The CdiI immunity protein domain-containing protein from Brenneria poses a problem of mixed chemistry. At the site considered here, its helices present isoleucines and aromatic rings, while the adjoining loops carry aspartates and other polar groups. A binder must cover the hydrophobic surface without depriving those groups of hydrogen-bond partners.

Target sequence: MDDYPLLRNLIGAYFNQDIDIIAGTDSFEGQVEYYLADASEGFLRALTAEMDEFEARHPGELDDAFMQTFHPEVEIDDVGQFFADFRAIIQSKRNV

Starting antibody Fv: VH: QVKLVQSGAEVKKPGASVKVSCKASGYTFTTYVIAWVRQAPGQGLEWIGEIIPSLGSTNYAQKFQGRATMTADTSTSTVYMELSSLRSEDTAVYYCARYNPINFINWVWGQGTTVTVSS VL: DIQMTQSPSSLSASVGDRVTITCQASQDLSIYLNWYQQKPGKAPKLLIYYPEFLESGVPSRFSGSGSGTDYTFTISSLQPEDIATYYCQQVSSTPFTFGGGTKVEIK

The predicted pose of the binder on its target:
């Protein structure tokens, strides 16, 4: 079983049942922005690299592999899109 | 600027209680955890417990369960830690520290509050 | 509770020396370990988190590494302003316990 520590942290945080109260917003973008607050560039790169590696290791089975690896409390219908949405928010913080 | 300002030094007798305050500024108070850590003279750091102000939930190290009580006042952005049944071993500097409970980073510390317990 | 064993408890080194401090955890932390610097009379200051990411404003001579139960903190070239006590802290599970500290002095 691969160890994806930053991705595990993100998944635990994102599916925290109280994240809407803690982050002060119901929106996905707002919650991700809260999670990424004060994260260093090195942390963001390492997190993105874990997502890339996980995707590359599970072609054609990403959704099942994700559920099996991280056991999130809520099933994600499209893990590829979930990662893509995260990357987009990270990119927008870089002010490209 | 994120800042945690703690109440002043306390001198207490054994058996008394002490209540230390930690006033937060420069960030959204309810979205971060406040932890309490103490340091006896010449010793290391000991985690006491924490409070999530937005939830009112607390978590205490087993050693302090039943003696430590943490509360938050969101109207003043202040956390309180009360330690009861004081003993000489409770003589220490008491720190509050803030961190993000979602990613566990960005720990910022208060200046410390010296509590001296002597007969 | 997770026990943190930090070594050495103290060391003396010359300016420019490489300094290495280790922490060993009684349980797997994955990567959830922080390093702090504490100068006398001051609160601890976070230097490094998870265990390799430098906090903003921390000089690059400070570094961290490790995973699982074994972690290393390094000052690549000791400077006079680095005289302090250094602590590891696990943030894997509460209570977030600390190592016993390493006092660093200049010879």
């Amino acid at each position: 079983m691969d160890d994806y520590p930053l991705l595990r942290n993100l998944i635990g945080a994102y599916f925290n049942q109280d994240i809407d109260i803690i982050a002060g917003t119901d929106s996905f973008e707002g919650q991700v922005e809260y999670y990424l607050a004060d994260a260093s560039e090195g942390f963001l790169r390492a997190l993105t690299a874990e997502m890339d590696e996980f995707e590359a290791r599970h072609p054609g089975e990403l959704d099942d592999a994700f559920m099996q690896t991280f056991h999130p409390e809520v099933e994600i219908d499209d893990v590829g899109q979930f990662f893509a949405d995260f990357r987009a928010i990270i990119q927008s913080k870089r002010n490209v | 600027q994120v800042k945690l300002v703690q109440s002043g030094a306390e001198v207490k007798k054994p058996g008394a209680s002490v209540k230390v305050s930690c006033k937060a500024s420069g960030y959204t108070f309810t979205t971060y955890v406040i932890a309490w850590v103490r340091q006896a003279p010449g010793q290391g750091l000991e985690w006491i417990g924490e409070i999530i102000p937005s939830l009112g939930s607390t978590n205490y190290a087993q050693k302090f369960q039943g003696r430590a009580t943490m509360t938050a006042d969101t109207s003043t952005s202040t956390v309180y830690m009360e330690l009861s049944s004081l003993r000489s071993e409770d003589t220490a500097v008491y720190y509050c520290a803030r961190y993000n409970p979602i990613n566990f980073i960005n720990w910022v510390w208060g200046q410390g509050t010296t509590v001296t317990v002597s007969s | 509770d997770i026990q943190m064993t930090q070594s050495p408890s103290s060391l003396s080194a010359s300016v420019g020396d490489r300094v290495t401090i280790t922490c060993q955890a009684s349980q797997d932390l994955s990567i959830y370990l922080n390093w702090y610097q504490q100068k006398p009379g001051k609160a601890p200051k976070l230097l490094i988190y998870y265990p390799e990411f430098l906090e903003s404003g921390v000089p690059s001579r400070f570094s961290g590494s490790g995973s699982g139960t074994d972690y290393t903190f390094t000052i690549s070239s000791l400077q006079p302003e680095d005289i302090a006590t250094y602590y590891c802290q696990q943030v894997s599970s509460t209570p977030f316990t600390f190592g016993g500290g390493t006092k660093v002095e200049i010879k």

Numbering is sequential along each chain. Binder residues are marked VH or VL, and all others belong to the target. Each step mutates the current lead, the best design so far. Every structure and outcome comes from computational prediction rather than from an assay.

## Step 1: VH T30A

VH T30, in CDR-H1, has no steady contact with the target. Replacing it with alanine gives a variant whose predicted binding outperforms the starting design, and it becomes the current lead. The alanine makes no steady contact either. VH I105 gains packing against target F43, but no local contact explains the improvement.

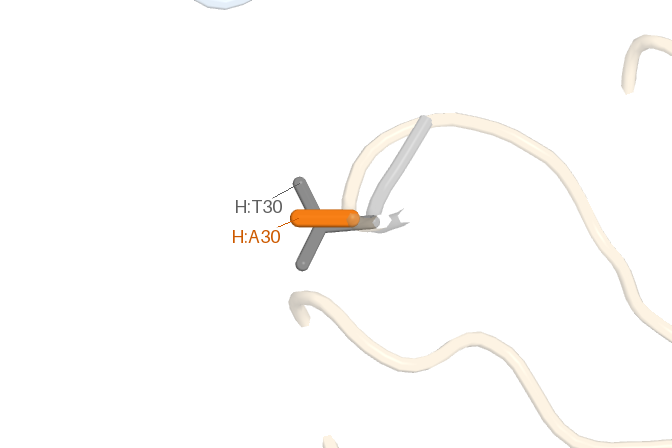
VH T30A, with no target residue near enough to draw; close-ups show the old side chain in gray, the new in orange and target residues in blue. Dashes in these pictures mark polar contacts in a single prediction; the discussion ignores those that don't recur across predictions.

## Step 2: VH I102L and N106G

In CDR-H3, VH I102 sits among target A13, N16, I19, I22, Y34 and Y35, while VH N106 rests against target D38. The pair's computed effect on binding is favorable, and both mutations are kept. Leucine fills the same largely hydrophobic pocket, glycine only grazes D38, and VH I105 shifts from target F43 to A39. Either a better pocket fit or a freer backbone could be responsible.

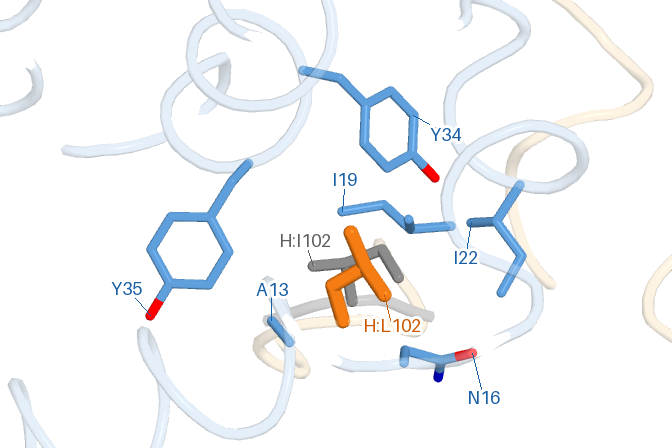
VH I102L among target A13, N16, I19, I22, Y34 and Y35.

## Step 3: VH T31S, L102F and G106N

VH T31 lies against target I22 and Y34, and its backbone hydrogen-bonds to Y34. VH L102 occupies the pocket, and VH G106 hardly reaches D38. With all three mutated, modelled engagement with the target fades, so the current lead stands.

Serine bonds to the I22 backbone, and asparagine to D38. Phenylalanine keeps the pocket contacts and makes a backbone hydrogen bond to target N9, while VH P101 leaves I22. The ring may crowd the pocket, though its effect is not isolated.

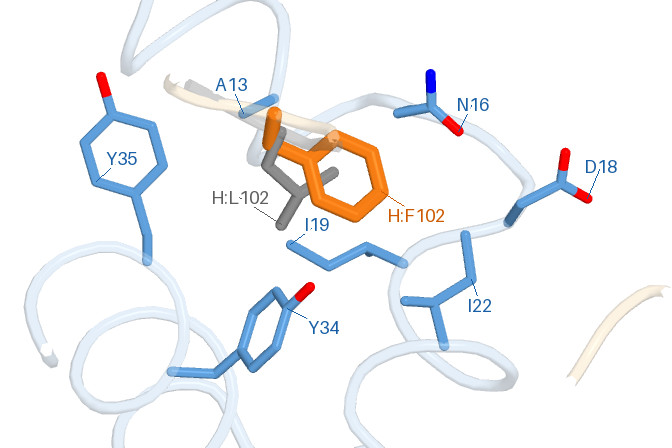
VH L102F among target A13, N16, D18, I19, I22, Y34 and Y35.

## Step 4: VH T31S

VH T31, which touches target I22 and Y34, now loses its methyl group with no accompanying change. The prediction places this variant above the current lead, and it is adopted. Serine keeps the Y34 contacts and trades packing on I22 for a hydrogen bond to its backbone. VH S54 meets target I21 and VH N100 adds a bond to Y34, although VH Y32 loses its bond to D38 and VH P101 its packing on I22.

The smaller side chain probably lets the loop settle better. The loss in step 3 thus appears to come from VH L102F, G106N or both.

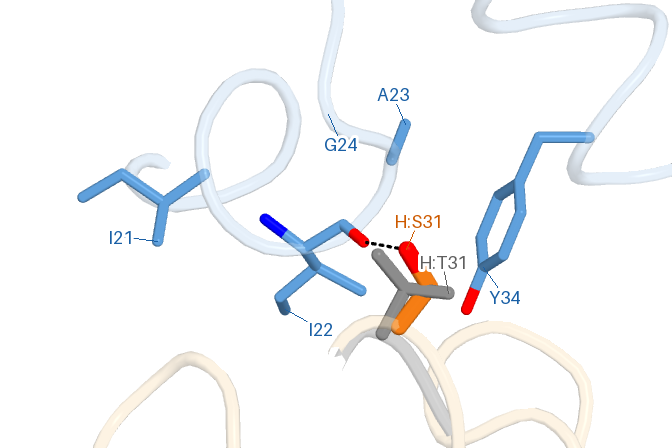
VH T31S beside target I21, I22, A23, G24 and Y34.

## Step 5: VH N103E

VH N103, in CDR-H3, leans on target Y35 and hydrogen-bonds to its backbone. With glutamate in its place, the target is predicted to be engaged far worse than by the current lead, and the mutation is dropped. No reliable bound structure emerges, so the new contacts are unknown. A longer, charged side chain plausibly cannot stand in for a compact, neutral hydrogen-bond donor.

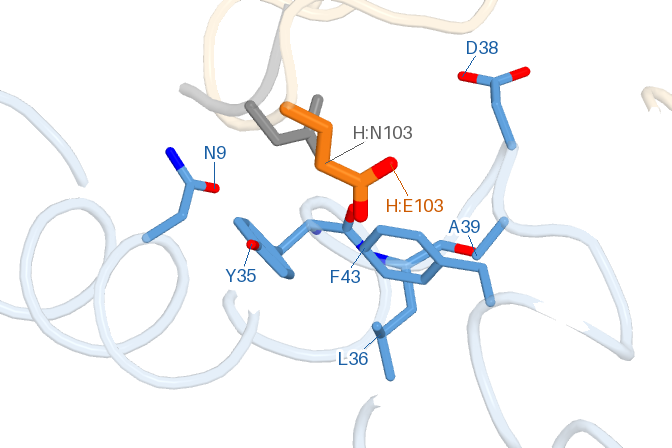
VH N103E laid onto the earlier design's pose, near target N9, Y35, D38 and F43.

## Step 6: VH S31T and I105V

VH S31 bonds to target I22 and Y34, and VH I105, in CDR-H3, covers target D38 and A39. The double mutant's predicted affinity is severely compromised, and it is discarded. Threonine gives up the bond to the I22 backbone, valine no longer reaches A39, and the contacts that VH S54 and N100 gained in step 4 vanish. Undoing that step presumably explains part of the loss, and its size suggests that shortening VH I105 also costs something.

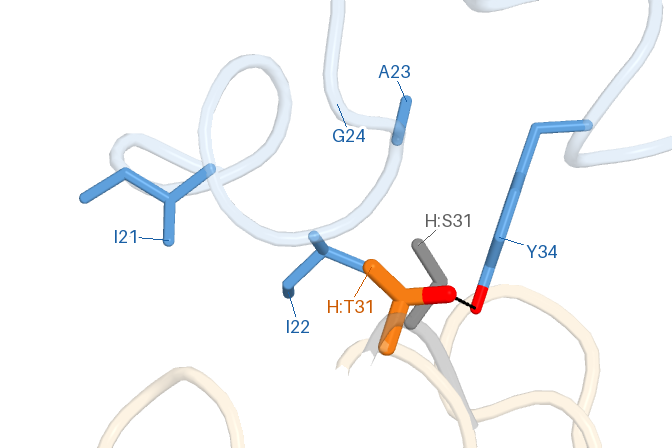
VH S31T beside target I21, I22, A23, G24 and Y34.

## Step 7: VH R98P

At the base of CDR-H3, VH R98 forms a salt bridge with target D38. The proline variant underperforms the current lead in predicted binding, so arginine stays. Proline makes no steady target contact, and new packing by VH P101 and L102 comes with losses at VH S54, L55 and N100. The missing charge pair is the likely cause, though proline may also distort the loop.

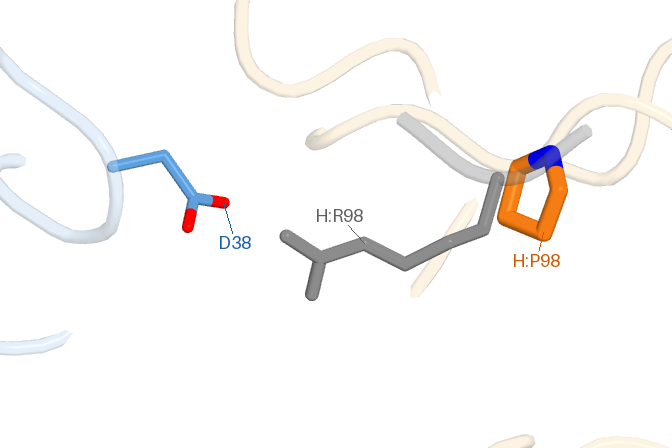
VH R98P beside target D38.

## Step 8: VL F53I

VL F53, in CDR-L2, spreads across target L6, G42, F43 and A46. Isoleucine has a favorable computed effect on binding and is carried forward. It touches only G42 and F43, but VL Y50 now reaches L6, VH I105 reaches F43, and VL Y32 bonds to target N9. A smaller residue may help by letting its neighbors fit more closely.

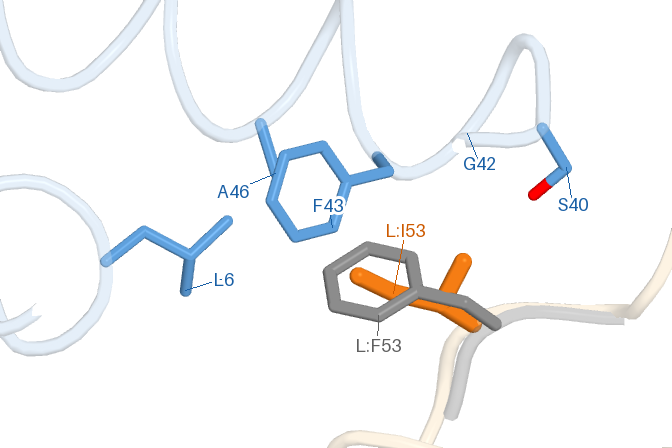
VL F53I beside target L6, S40, G42, F43 and A46.

## Step 9: VH N103L with VL Y49L and I53A

VH N103 bonds to the target Y35 backbone, the framework residue VL Y49 bonds to S40 and touches F43, and VL I53 covers G42 and F43. Predicted engagement falls sharply in the triple mutant, and none of it is kept.

VH L103 contacts target N9, A13 and Y35 without the hydrogen bond. VL L49 loses S40 and only brushes F43, and VL A53 retains just F43. Removing polar anchors from both chains probably matters, but the blame cannot be apportioned.

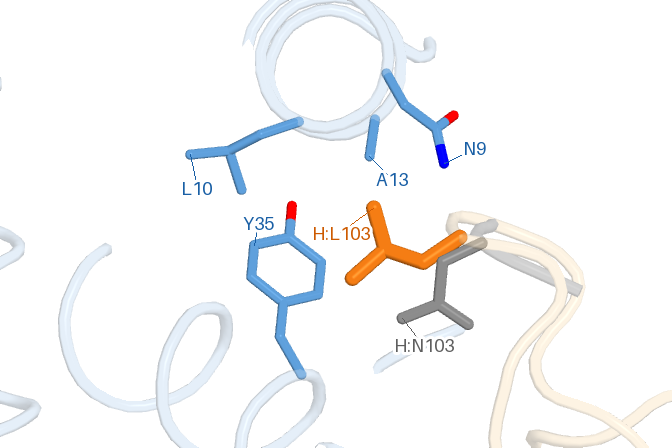
VH N103L among target N9, L10, A13 and Y35.

## Step 10: VL S92Q

VL S92, in CDR-L3, makes no lasting contact with the target. The prediction puts glutamine level with the current lead, which keeps its serine. The longer side chain finds no steady partner either, as would be expected outside the interface.

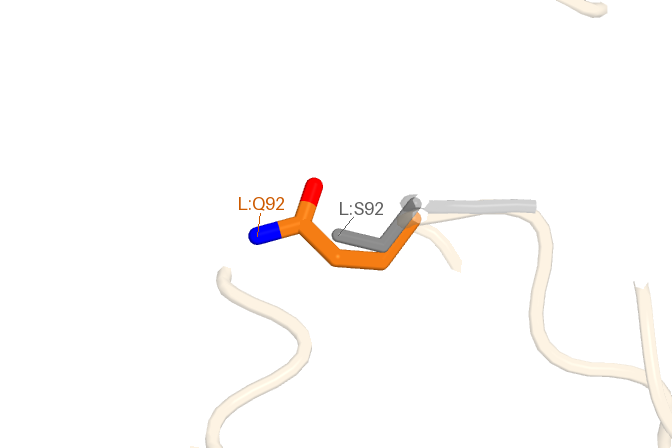
VL S92Q, with no target residue close enough to draw.

## Step 11: VH I52L with VL P51A and T94L

VH I52 in CDR-H2, VL P51 in CDR-L2 and VL T94 in CDR-L3 all lack steady target contacts. With the three mutations in place, the target is modelled as better engaged than by the current lead, and all are retained.

Only VH L52 reaches the target, at I22. Elsewhere, VL Y49 gains packing on S40 and VL Y32 loses its bond to N9. The added hydrophobic contact is a reasonable explanation, but the VL mutations could contribute indirectly.

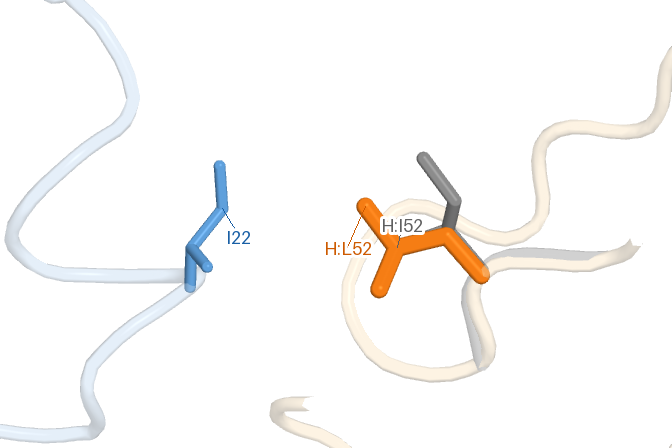
VH I52L beside target I22.

## Step 12: VH R98K

Lysine replaces VH R98, the salt-bridge partner of target D38. Predicted affinity is essentially unaltered, and the current lead keeps arginine. Lysine forms the same bridge. Taken with the proline result, this suggests that positive charge matters more here than the group that carries it.

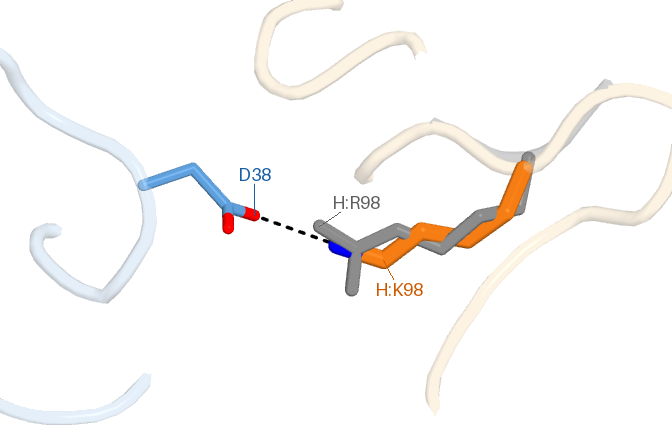
VH R98K beside target D38.

## Step 13: VH P101V and N103W with VL I53Y

VH P101 skims target I22 and Y34, VH N103 bonds to the Y35 backbone, and VL I53 rests on G42 and F43. In computed binding, the variant falls far short of the current lead and is set aside.

Valine meets target I22, tryptophan meets L10, Y35 and F43, and tyrosine meets L6, F43 and A46. However, the bond to Y35 disappears, as do those from VH N100 to Y34 and VH L102 to N9. The added bulk may disrupt more than its packing repays, though no single mutation is isolated.

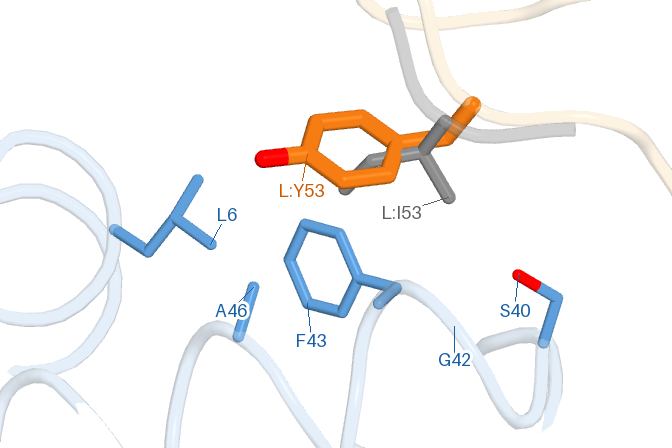
VL I53Y beside target L6, S40, G42, F43 and A46.

## Step 14: VL Y49R

VL Y49 hydrogen-bonds to both the backbone and side chain of target S40, and lies against S40 and F43. Arginine's predicted effect on binding is unfavorable, so tyrosine remains. Arginine keeps only the side-chain bond, and VL L54 also loses its backbone bond to S40. The position seems to need a ring against F43 as well as a polar tip.

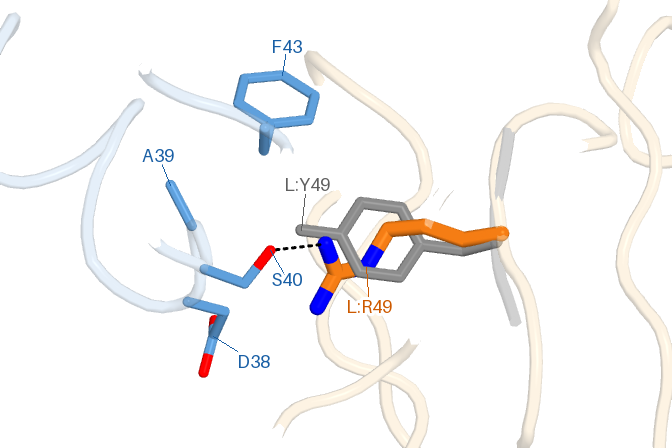
VL Y49R beside target D38, A39, S40 and F43.

## Step 15: VH N103R with VL Y32F

VH N103 holds the target Y35 backbone, while VL Y32, in CDR-L1, only brushes target P5 and N9. Modelled engagement weakens greatly, and neither mutation is kept.

Phenylalanine stays at the margin, near N9. Arginine bonds to the backbones of target Y35 and A37 and contacts Y35, L36, A39 and F43, but VH N100 loses its bonds to Y34 and VH I105 leaves D38. The long side chain probably displaces its neighbors, although VL Y32F may share the blame.

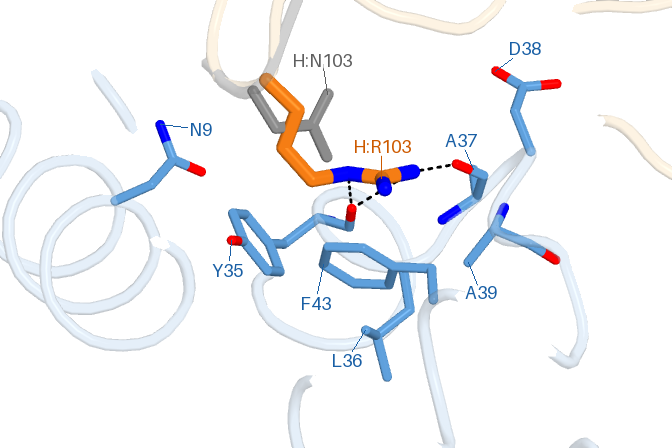
VH N103R among target Y35, L36, A37, D38, A39 and F43.

## Step 16: VH N103D

Aspartate preserves the shape of VH N103, the partner of target Y35, but exchanges its amide for a carboxylate. The prediction ranks it far below the current lead, and asparagine stays. The complex is too uncertain for contacts to be read. Since size hardly changes, the likely causes are the lost hydrogen-bond donor and a negative charge brought to an already acidic site.

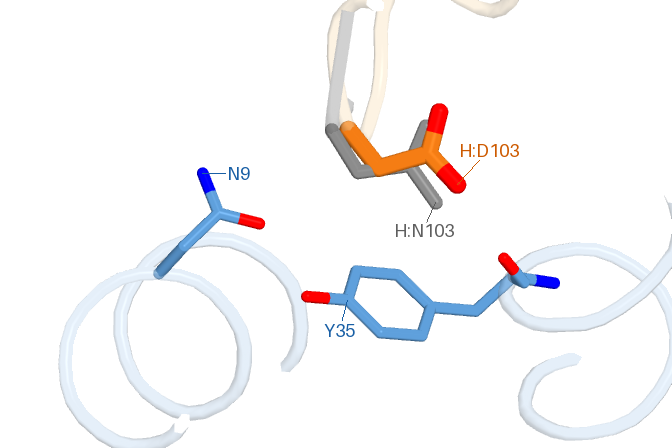
VH N103D laid onto the earlier design's pose, near target N9 and Y35.

## What the target asks of a binder

The best design overall is the lead from step 11, predicted to bind far better than the start. It carries VH T30A, T31S, I52L, I102L and N106G, with VL P51A, F53I and T94L.

Final sequence: VH: QVKLVQSGAEVKKPGASVKVSCKASGYTFASYVIAWVRQAPGQGLEWIGEILPSLGSTNYAQKFQGRATMTADTSTSTVYMELSSLRSEDTAVYYCARYNPLNFIGWVWGQGTTVTVSS VL: DIQMTQSPSSLSASVGDRVTITCQASQDLSIYLNWYQQKPGKAPKLLIYYAEILESGVPSRFSGSGSGTDYTFTISSLQPEDIATYYCQQVSSLPFTFGGGTKVEIK

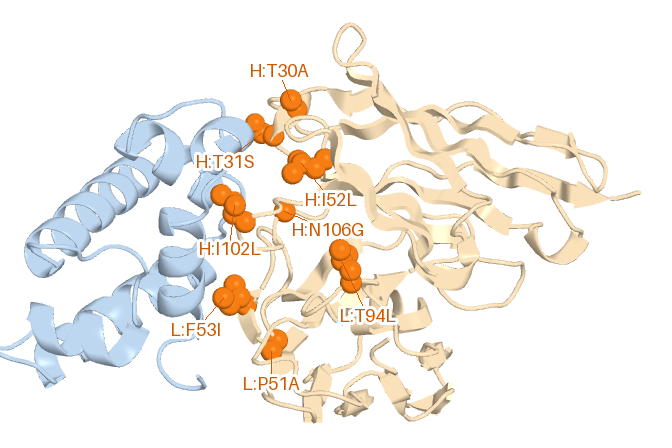
The final complex, with the target in pale blue, the binder in pale orange and side chains that differ from the start as orange spheres.

The predictions favor an interface centered on CDR-H3. Leucine at VH 102 fills the pocket by target A13, I19, Y34 and Y35, and asparagines at VH 100 and 103 bond to the backbones of Y34 and Y35. Arginine or lysine at VH 98 pairs with D38, and isoleucine at VH 105 spans D38, A39 and F43.

Around this core, they favor serine at VH 31 and hydrophobic cover for target I21 and I22 from VH L52 and L55. Tyrosine suits VL 49, where it serves both S40 and F43, and isoleucine is preferred to phenylalanine at VL 53.

They argue against removing the charge at VH 98 or the tyrosine at VL 49, and most strongly against replacing VH N103. Acidic residues there are enough to cause a large predicted loss, and every combination with a hydrophobic or basic replacement also fares far worse. Extra contacts are best avoided when they come at the expense of these hydrogen bonds to the target's backbone.